The target was a DUF7256 domain-containing protein from an unclassified Curvibacter, possibly a single domain of it. Its site combined a hydrophobic helix face, nearby strands and a long loop rich in acidic residues and prolines.

Target sequence: MKPKLFAQLRPRQPLSALILALDDDWRPPEPQDQGGIWGVNHGCFARIDVQQQLGVVGFYRAFPGAFSFEGLSLGMSLAAARAHRPTLTPAALPPGQPVQLTEYRDLTAAGDLLRVRFFRRQLVGLELECPGRVYPGALAEAPADPSGPGLEQVWGG

The binder was an antibody Fv, numbered sequentially along each chain.

Starting design: VH: EVKLQESGPGLVAPSQSLSITCTVSGFSLTNKSVNWVRQPPGKGLEWLGMIYSDGFTAYNSALKSRLSISKDNSKSQVFLKMNSLQTDDTARYYCARLTSTESGTLGSYWGQGTSVTVSS VL: DIELTQSPASLAVSLGQRATISCRASKSFTGIWGLFMFWYQQKPGQPPKLLIYLISNRASGVPDRFWGSGSGTDFTLNIHPVEEEDAATYYCQHEYGYTKTFGAGTKLEIK

Folding the sequences together gives this model.
């Protein structure tokens, strides 16, 4: 996997851009997970829509390269993130999440949904989603992890 | 320059084990996967299995009970072991990167292969 | 497991004509797995070479006279116009879950 290429991935880009970044070193999701590709051991995620375009890209604590998006970076404090991007708004998480896990949301200038997750007030996950995309199937849930976002875990490993 | 080179025994008796070493250069096994593929004389390609950068392995389900793939990242070596060889295991054995984006170009890298004959 | 059936097993094509090679999967690929179809070329005495990735994308340095298409269970490799250097065996290959499978191959000869 080429972290510099993956860090540049955004929603609406073609599947071919994802495959170039993955570089034949990735484990596909379980066969029942028809819409997602997880970066094994690299702290990253992508979801492909029925038009073969990226609908979601995610970056998590284990991501091996430098990553930033509009001034937000992994490991950044919640206070610094909110000072830098004051439009971040708290969002409810599904029941059963760790108490120290919080999520903030915003919209990007491109109209993407930005999800930012904090554990113990440190940025541990960032996701970009193009709204309204249709996926070929259900996405298997990543396990919840108190040290990071649920999507940081890639297939147990 | 990306290179893969297989080294194997040449001749193996039936019921014995095969061990082949793939020595790689021009890339690191810590961030790239390697596949094993064989080709019987005059026949097609058969994928045997692969090892990911993190050491996870995957195998052809028909051969899984006889195969083991491992690696030594520090020696830049990937190992194939196959047990209980029969004459129909006679083939050229390749290690390969089936898809690769080295130097920004998408292609594949294959060793020259090593010939293995299973005969009494 | 998924089996790939290539047809024809061999074909002979005149220079400048079209060669069409078919690959049929034993099960329908759904979701992203339907996209993981690849084509390799192997000339005598050489290792295989990647031609096409993800159904229809050409690998680097592959001429535009090669193109792939398909969906579901049915995939094709086309070569037009056929040239002398295209005499080779062509393999389809797919990936599903953790496993990869090659078709049996199609030998292309130039008349």
């Amino acid at each position: 996997m080429k972290p510099k290429l993956f860090a540049q991935l955004r929603p609406r880009q073609p599947l071919s851009a994802l495959i170039l970044a993955l570089d034949d070193d990735w484990r596909p999701p379980e066969p029942q997970d028809q819409g997602g590709i997880w970066g094994v051991n690299h702290g990253c995620f992508a979801r492909i829509d029925v038009q073969q375009q990226l609908g979601v890209v995610g970056f998590y604590r284990a991501f091996p390269g430098a990553f930033s998006f509009e001034g937000l970076s992994l490991g950044m404090s919640l206070a610094a993130a909110r000072a830098h991007r004051p439009t971040l708004t708290p969002a409810a998480l599904p029941p059963g999440q760790p108490v120290q896990l919080t999520e903030y949301r915003d919209l990007t200038a491109a109209g993407d949904l930005l999800r930012v997750r904090f554990f113990r007030r440190q940025l541990v996950g960032l996701e970009l989603e193009c709204p309204g995309r249709v996926y070929p199937g259900a996405l298997a849930e990543a396990p919840a992890d108190p040290s990071g976002p649920g999507l940081e875990q890639v297939w147990g490993g | 320059e990306v290179k893969l080179q297989e080294s194997g025994p040449g001749l193996v008796a039936p019921s014995q084990s095969l061990s082949i070493t793939c020595t790689v250069s021009g890339f690191s096994l810590t961030n790239k996967s390697v596949n094993w593929v064989r080709q019987p004389p005059g026949k097609g390609l058969e994928w045997l299995g692969m090892i990911y950068s993190d050491g996870f392995t995957a195998y052809n389900s028909a051969l899984k009970s006889r195969l083991s793939i491992s690696k030594d990242n520090s020696k830049s070596q990937v190992f194939l072991k196959m047990n209980s060889l029969q004459t129909d295991d006679t083939a050229r054995y390749y290690c390969a990167r089936l898809t690769s984006t080295e130097s920004g170009t998408l292609g594949s890298y294959w060793g020259q292969g090593t010939s293995v004959t299973v005969s009494s | 497991d998924i089996e790939l059936t290539q047809s024809p097993a061999s074909l002979a094509v005149s220079l400048g004509q079209r060669a069409t090679i078919s690959c049929r999967a034993s099960k329908s690929f759904t979701g992203i797995w339907g996209l993981f179809m690849f084509w390799y070329q192997q000339k005598p005495g050489q290792p295989p070479k990647l031609l096409i990735y993800l159904i229809s994308n050409r690998a680097s340095g592959v001429p535009d006279r090669f193109w792939g298409s398909g969906s579901g269970t049915d995939f094709t490799l086309n070569i037009h116009p056929v040239e002398e250097e295209d005499a080779a065996t062509y393999y389809c290959q797919h990936e599903y879950g953790y496993t990869k499978t090659f078709g049996a191959g199609t030998k292309l000869e130039i008349k």

All structures and binding outcomes here were computed, not measured.

## Step 1: heavy-chain F56A

The short version for heavy-chain F56A: likely no change in predicted binding. In CDR-H2, Phe56 had rested against target Arg27, which alanine only grazed. The ring seemed dispensable, but the starting design remained the current lead.

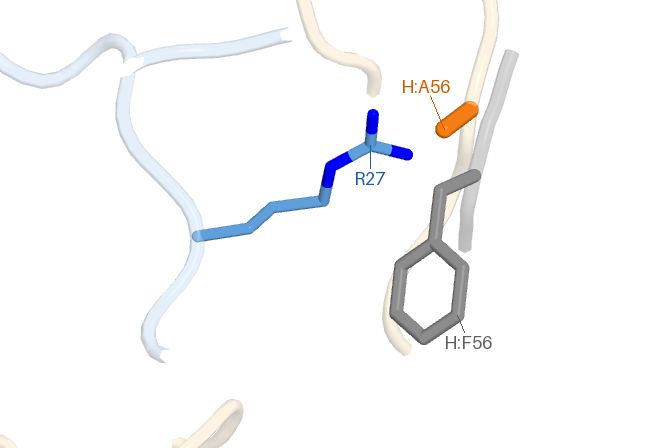
Heavy-chain F56A beside target Arg27, with the old side chain gray, the new one orange and target residues blue. These views use one predicted model apiece and draw its polar contacts as dashes; the discussion ignores those that don't recur across predictions.

## Step 2: heavy-chain K32S

With heavy-chain K32S, predicted binding was greatly improved, and the swap was kept. Lys32 in CDR-H1 had formed a salt bridge with target Asp23, whereas serine merely brushed target Lys2, Asp23 and Asp25. Heavy-chain Glu102 gained a salt bridge to target Lys2, although heavy-chain Thr101 lost its hydrogen bonds to that residue and heavy-chain Arg97 came close to it. Removing a long, positive side chain may have eased crowding near the target's lysine.

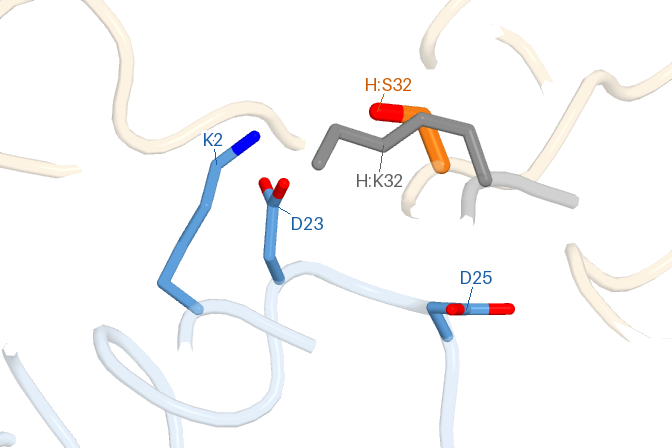
Heavy-chain K32S with target Lys2, Asp23 and Asp25.

## Step 3: heavy-chain S33A

Heavy-chain S33A amounted to a neutral swap for modelled binding and was not kept. Alanine lost this CDR-H1 serine's hydrogen bond to the backbone of target Asp24 but still touched target Asp25. New bonds from heavy-chain Ser32 and Ser100 to target Asp23 may have compensated.

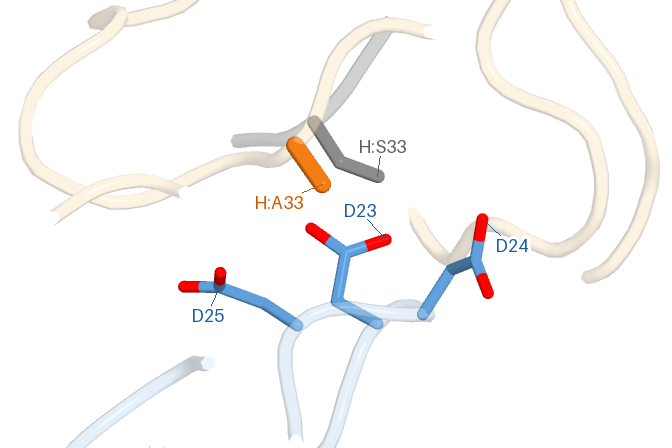
Heavy-chain S33A with target Asp23, Asp24 and Asp25.

## Step 4: heavy-chain S53Y/F56Y

With heavy-chain S53Y/F56Y, predicted binding came out far weaker than for the current lead. In CDR-H2, Ser53 had hydrogen-bonded to target Asp25 through both backbone and hydroxyl, while Phe56 lay against target Arg27. The variant could not be placed reliably and was dropped. Tyrosine may have been too bulky at 53, though neither swap was isolated.

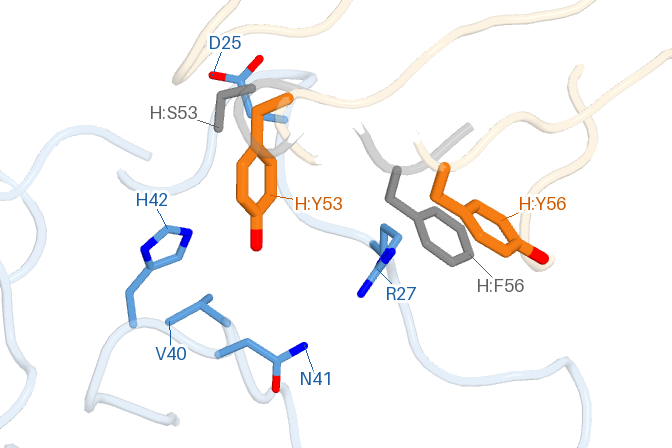
Heavy-chain S53Y/F56Y with target Asp25, Arg27, Val40, Asn41 and His42.

## Step 5: heavy-chain T101K

In the model, heavy-chain T101K left the binder no better or worse at binding, so threonine stayed. Lysine preserved this CDR-H3 position's packing against target Leu20 and its backbone bond to target Asp23. It traded threonine's side-chain bond to Asp23 for a backbone bond to target Lys2, suggesting that the main chain mattered most here.

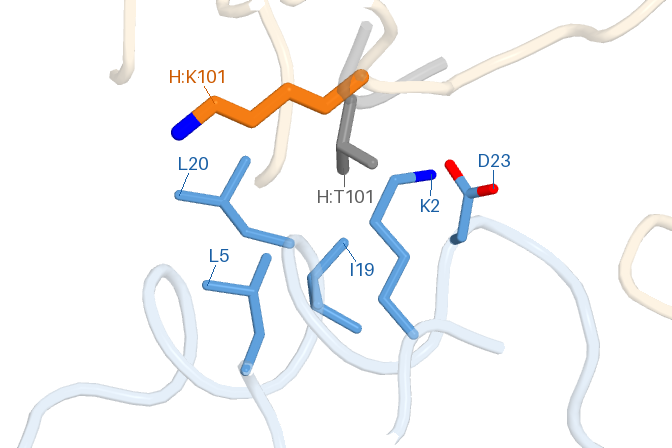
Heavy-chain T101K with target Lys2, Leu5, Ile19, Leu20 and Asp23.

## Step 6: heavy-chain S53R with light-chain Y98A

The short version for S53R/Y98A: likely much worse predicted binding. Heavy-chain Arg53 replaced serine's hydrogen bonds to target Asp25 with a salt bridge. In CDR-L3, light-chain Tyr98 had covered target Arg27, Pro28, Glu30 and Pro31 and bonded to that loop's backbone, while alanine made no lasting contact. The binder shifted on the target, and either swap could have been responsible. Both were discarded.

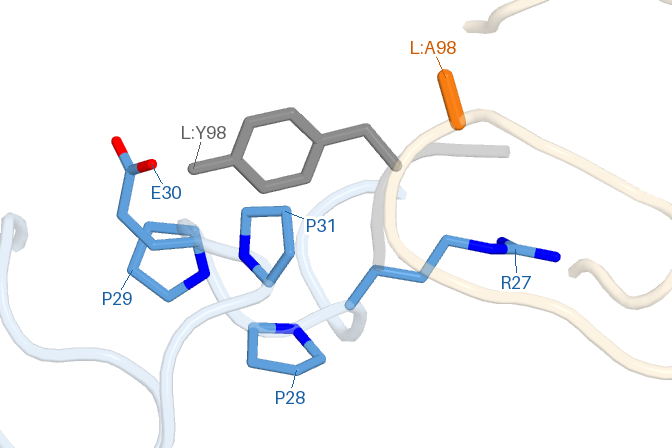
Light-chain Y98A with target Arg27, Pro28, Pro29, Glu30 and Pro31.

## Step 7: heavy-chain S53R

With heavy-chain S53R alone, predicted binding was severely compromised. No dependable complex emerged, and serine stayed. Arginine complemented the charge of target Asp25, but, as suspected for tyrosine, it probably could not fit where serine made its close hydrogen bonds.

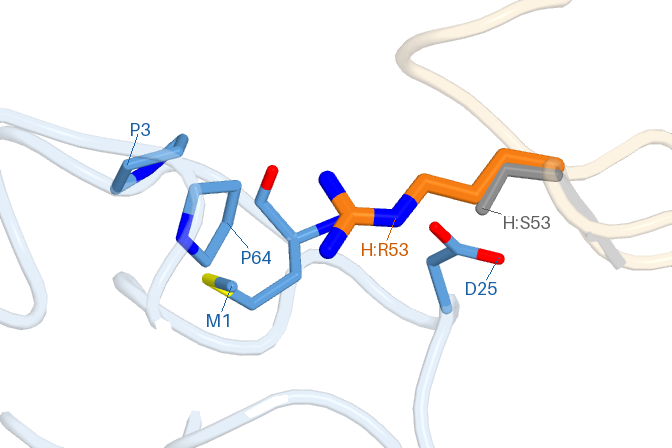
Heavy-chain S53R laid onto the earlier design's pose, with target Met1, Pro3, Asp25 and Pro64.

## Step 8: heavy-chain Y52H with light-chain E95R

Y52H/E95R was an upgrade to computed binding and became the current lead. Heavy-chain Tyr52 in CDR-H2 had contacted target Asp25, Trp26 and Arg27, and histidine retained only Arg27. Light-chain Glu95 in CDR-L3 had sat unfavorably near target Asp24. Arginine formed a salt bridge there, leaned on target Trp26 and bonded to its backbone. Turning repulsion into attraction was a plausible explanation, but the two swaps were not separated.

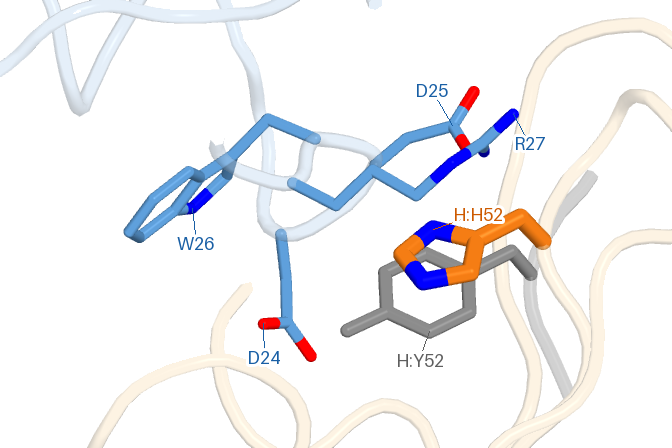
Heavy-chain Y52H with target Asp24, Asp25, Trp26 and Arg27.

## Step 9: light-chain F36Y

With light-chain F36Y, modelled binding came out much weaker than for the current lead, which kept phenylalanine. Phe36 in CDR-L1 had nestled against target Ile19 and Trp26. Tyrosine held only Ile19, while light-chain Arg95 lost its packing on target Trp26 and heavy-chain Thr101 lost target Leu20. This hydrophobic patch apparently accommodated a hydroxyl poorly.

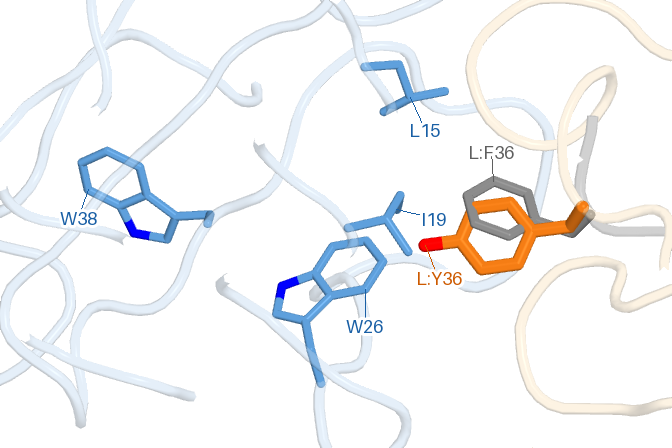
Light-chain F36Y with target Leu15, Ile19, Trp26 and Trp38.

## Step 10: light-chain I32G

In the model, light-chain I32G left the binder worse at binding and was set aside. Ile32 in CDR-L1 had packed against target Ile48 and made a backbone-to-backbone hydrogen bond with target Gln34. Glycine kept neither, probably because it removed the hydrophobic anchor and loosened the loop.

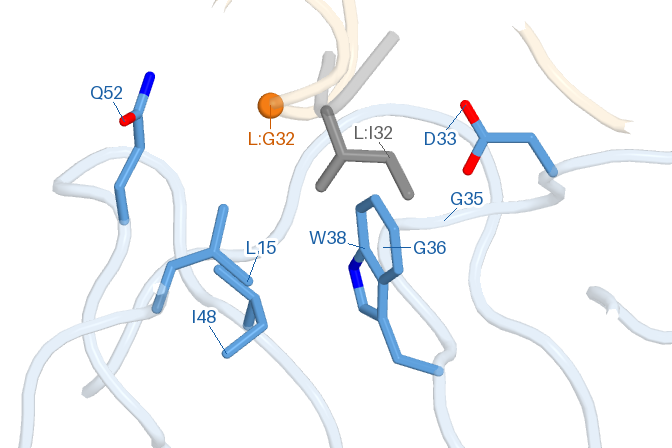
Light-chain I32G with target Leu15, Asp33, Gly35, Gly36, Trp38, Ile48 and Gln52.

## Step 11: light-chain L35R

The short version for light-chain L35R: likely better predicted binding, so it joined the current lead. Both leucine and arginine at this CDR-L1 position lay against target Leu15 and Gln52. Arginine's long aliphatic stem could stand in for leucine, but the unchanged contacts did not explain the gain.

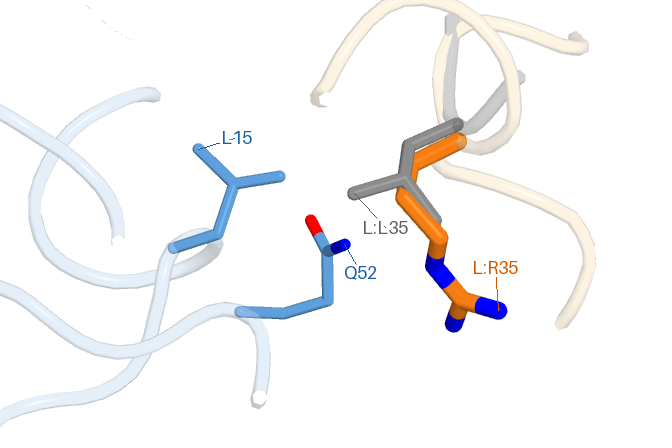
Light-chain L35R with target Leu15 and Gln52.

## Step 12: light-chain Y98F

With light-chain Y98F, predicted binding was heavily compromised, and tyrosine stayed. Phenylalanine still touched target Arg27 and Pro28 but lost the hydrogen bond to the Pro28 backbone and the contacts with target Glu30 and Pro31. New bonds from heavy-chain His52 to target Asp25 did not make up for it. The hydroxyl probably held the ring along this loop.

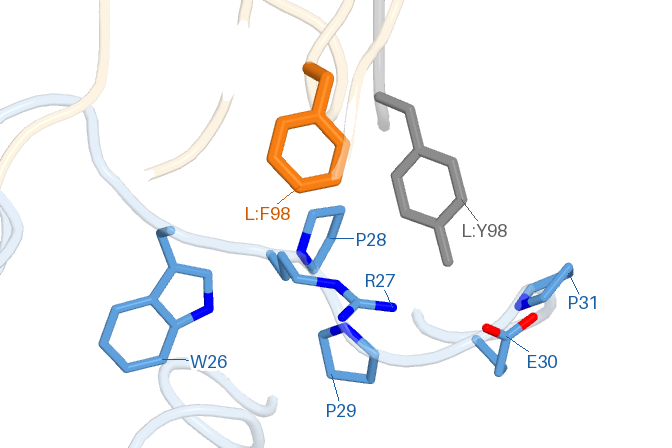
Light-chain Y98F with target Trp26, Arg27, Pro28, Pro29, Glu30 and Pro31.

## Step 13: light-chain G31P

Light-chain G31P was a large downgrade to computed binding and was dropped. The backbone of Gly31 in CDR-L1 had bonded to target Gln34, whereas proline bonded to target Gln52. Light-chain Thr30 and Ile32 also lost their hold on target Gln34. Proline, rigid and lacking an amide hydrogen, probably reshaped the loop.

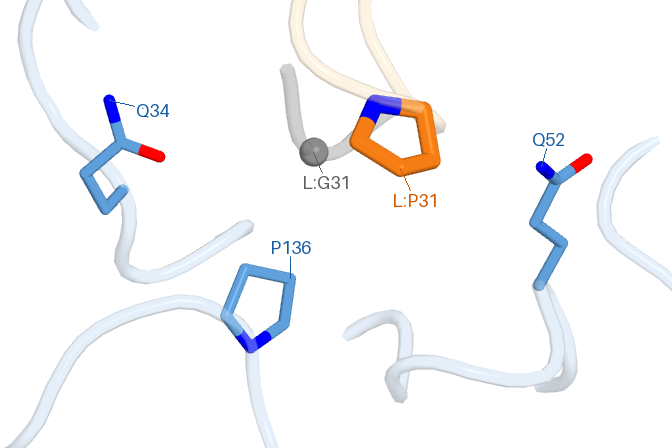
Light-chain G31P with target Gln34, Gln52 and Pro136.

## Step 14: light-chain R95P

With light-chain R95P, predicted binding came out weaker than for the current lead, so arginine stayed. Proline lost the salt bridge to target Asp24 and both interactions with target Trp26, and light-chain Tyr98 lost its bond to target Pro28. This suggested a real role for arginine, though proline may also have distorted CDR-L3.

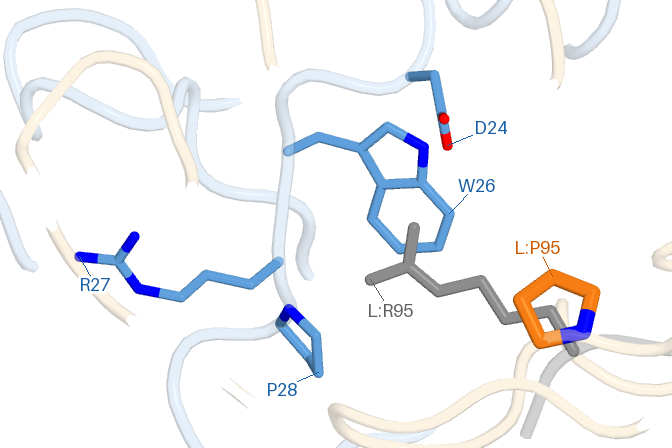
Light-chain R95P with target Asp24, Trp26, Arg27 and Pro28.

## Step 15: heavy-chain G104P with light-chain K100F

In the model, G104P/K100F left the binder far worse at binding and was rejected. Heavy-chain Gly104 in CDR-H3 had only skimmed target Leu20, while light-chain Lys100 in CDR-L3 had formed a salt bridge with target Asp24. No trustworthy binding orientation was found. A stiffened loop, the lost charge pair or both could have been the cause.

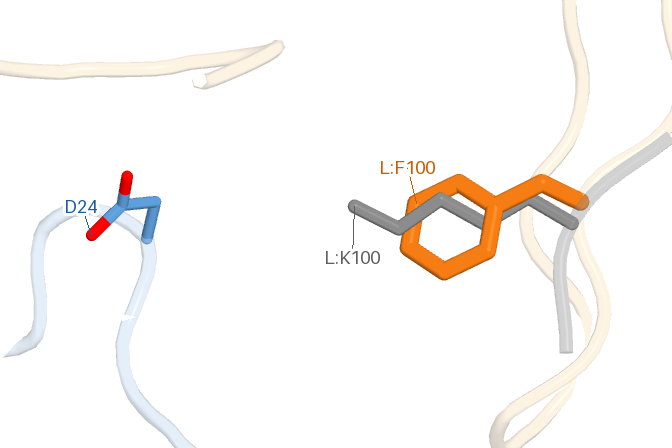
Light-chain K100F with target Asp24.

## The resulting design

The best design overall came from step 11 and carried heavy-chain K32S/Y52H and light-chain L35R/E95R. It was predicted to bind far better than the start, with a confidently modelled interface.

Final design: VH: EVKLQESGPGLVAPSQSLSITCTVSGFSLTNSSVNWVRQPPGKGLEWLGMIHSDGFTAYNSALKSRLSISKDNSKSQVFLKMNSLQTDDTARYYCARLTSTESGTLGSYWGQGTSVTVSS VL: DIELTQSPASLAVSLGQRATISCRASKSFTGIWGRFMFWYQQKPGQPPKLLIYLISNRASGVPDRFWGSGSGTDFTLNIHPVEEEDAATYYCQHRYGYTKTFGAGTKLEIK

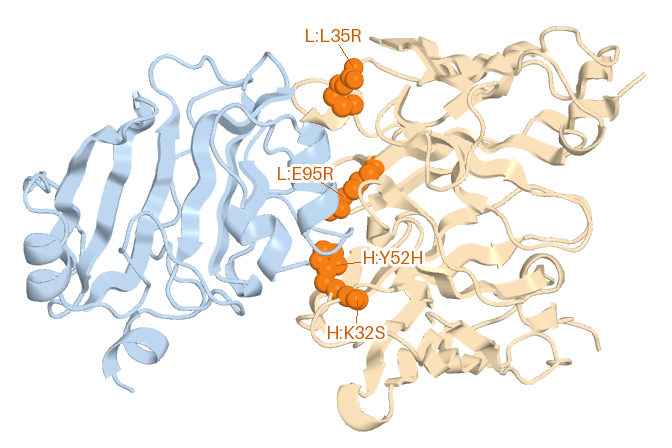
The whole final complex, with the target pale blue, the binder pale orange and side chains that differ from the start as orange spheres.

## What this target wanted

Along the target's acidic stretch, the predictions favored well-placed positive charges: light-chain Arg95 and Lys100 met target Asp24, and heavy-chain Arg97 met target Asp23. Not every salt bridge helped, however. Serine was preferred over lysine at heavy-chain 32, and over arginine at heavy-chain 53 beside target Asp25.

On the hydrophobic face, the predictions favored nonpolar side chains, with light-chain Phe36 against target Leu15, Ile19 and Trp26, and light-chain Ile32 against target Ile37 and Ile48. Arginine suited neighboring light-chain 35. The target's proline-rich loop called for both the ring and the hydroxyl of light-chain Tyr98, and target Gln34 for the backbone around light-chain Gly31.

Heavy-chain 33, 56 and 101 each tolerated the single swap tried alone there. The predictions argued against bulk at heavy-chain 53, a hydroxyl at light-chain 36, glycine at light-chain 32 and proline at light-chain 31 or 95.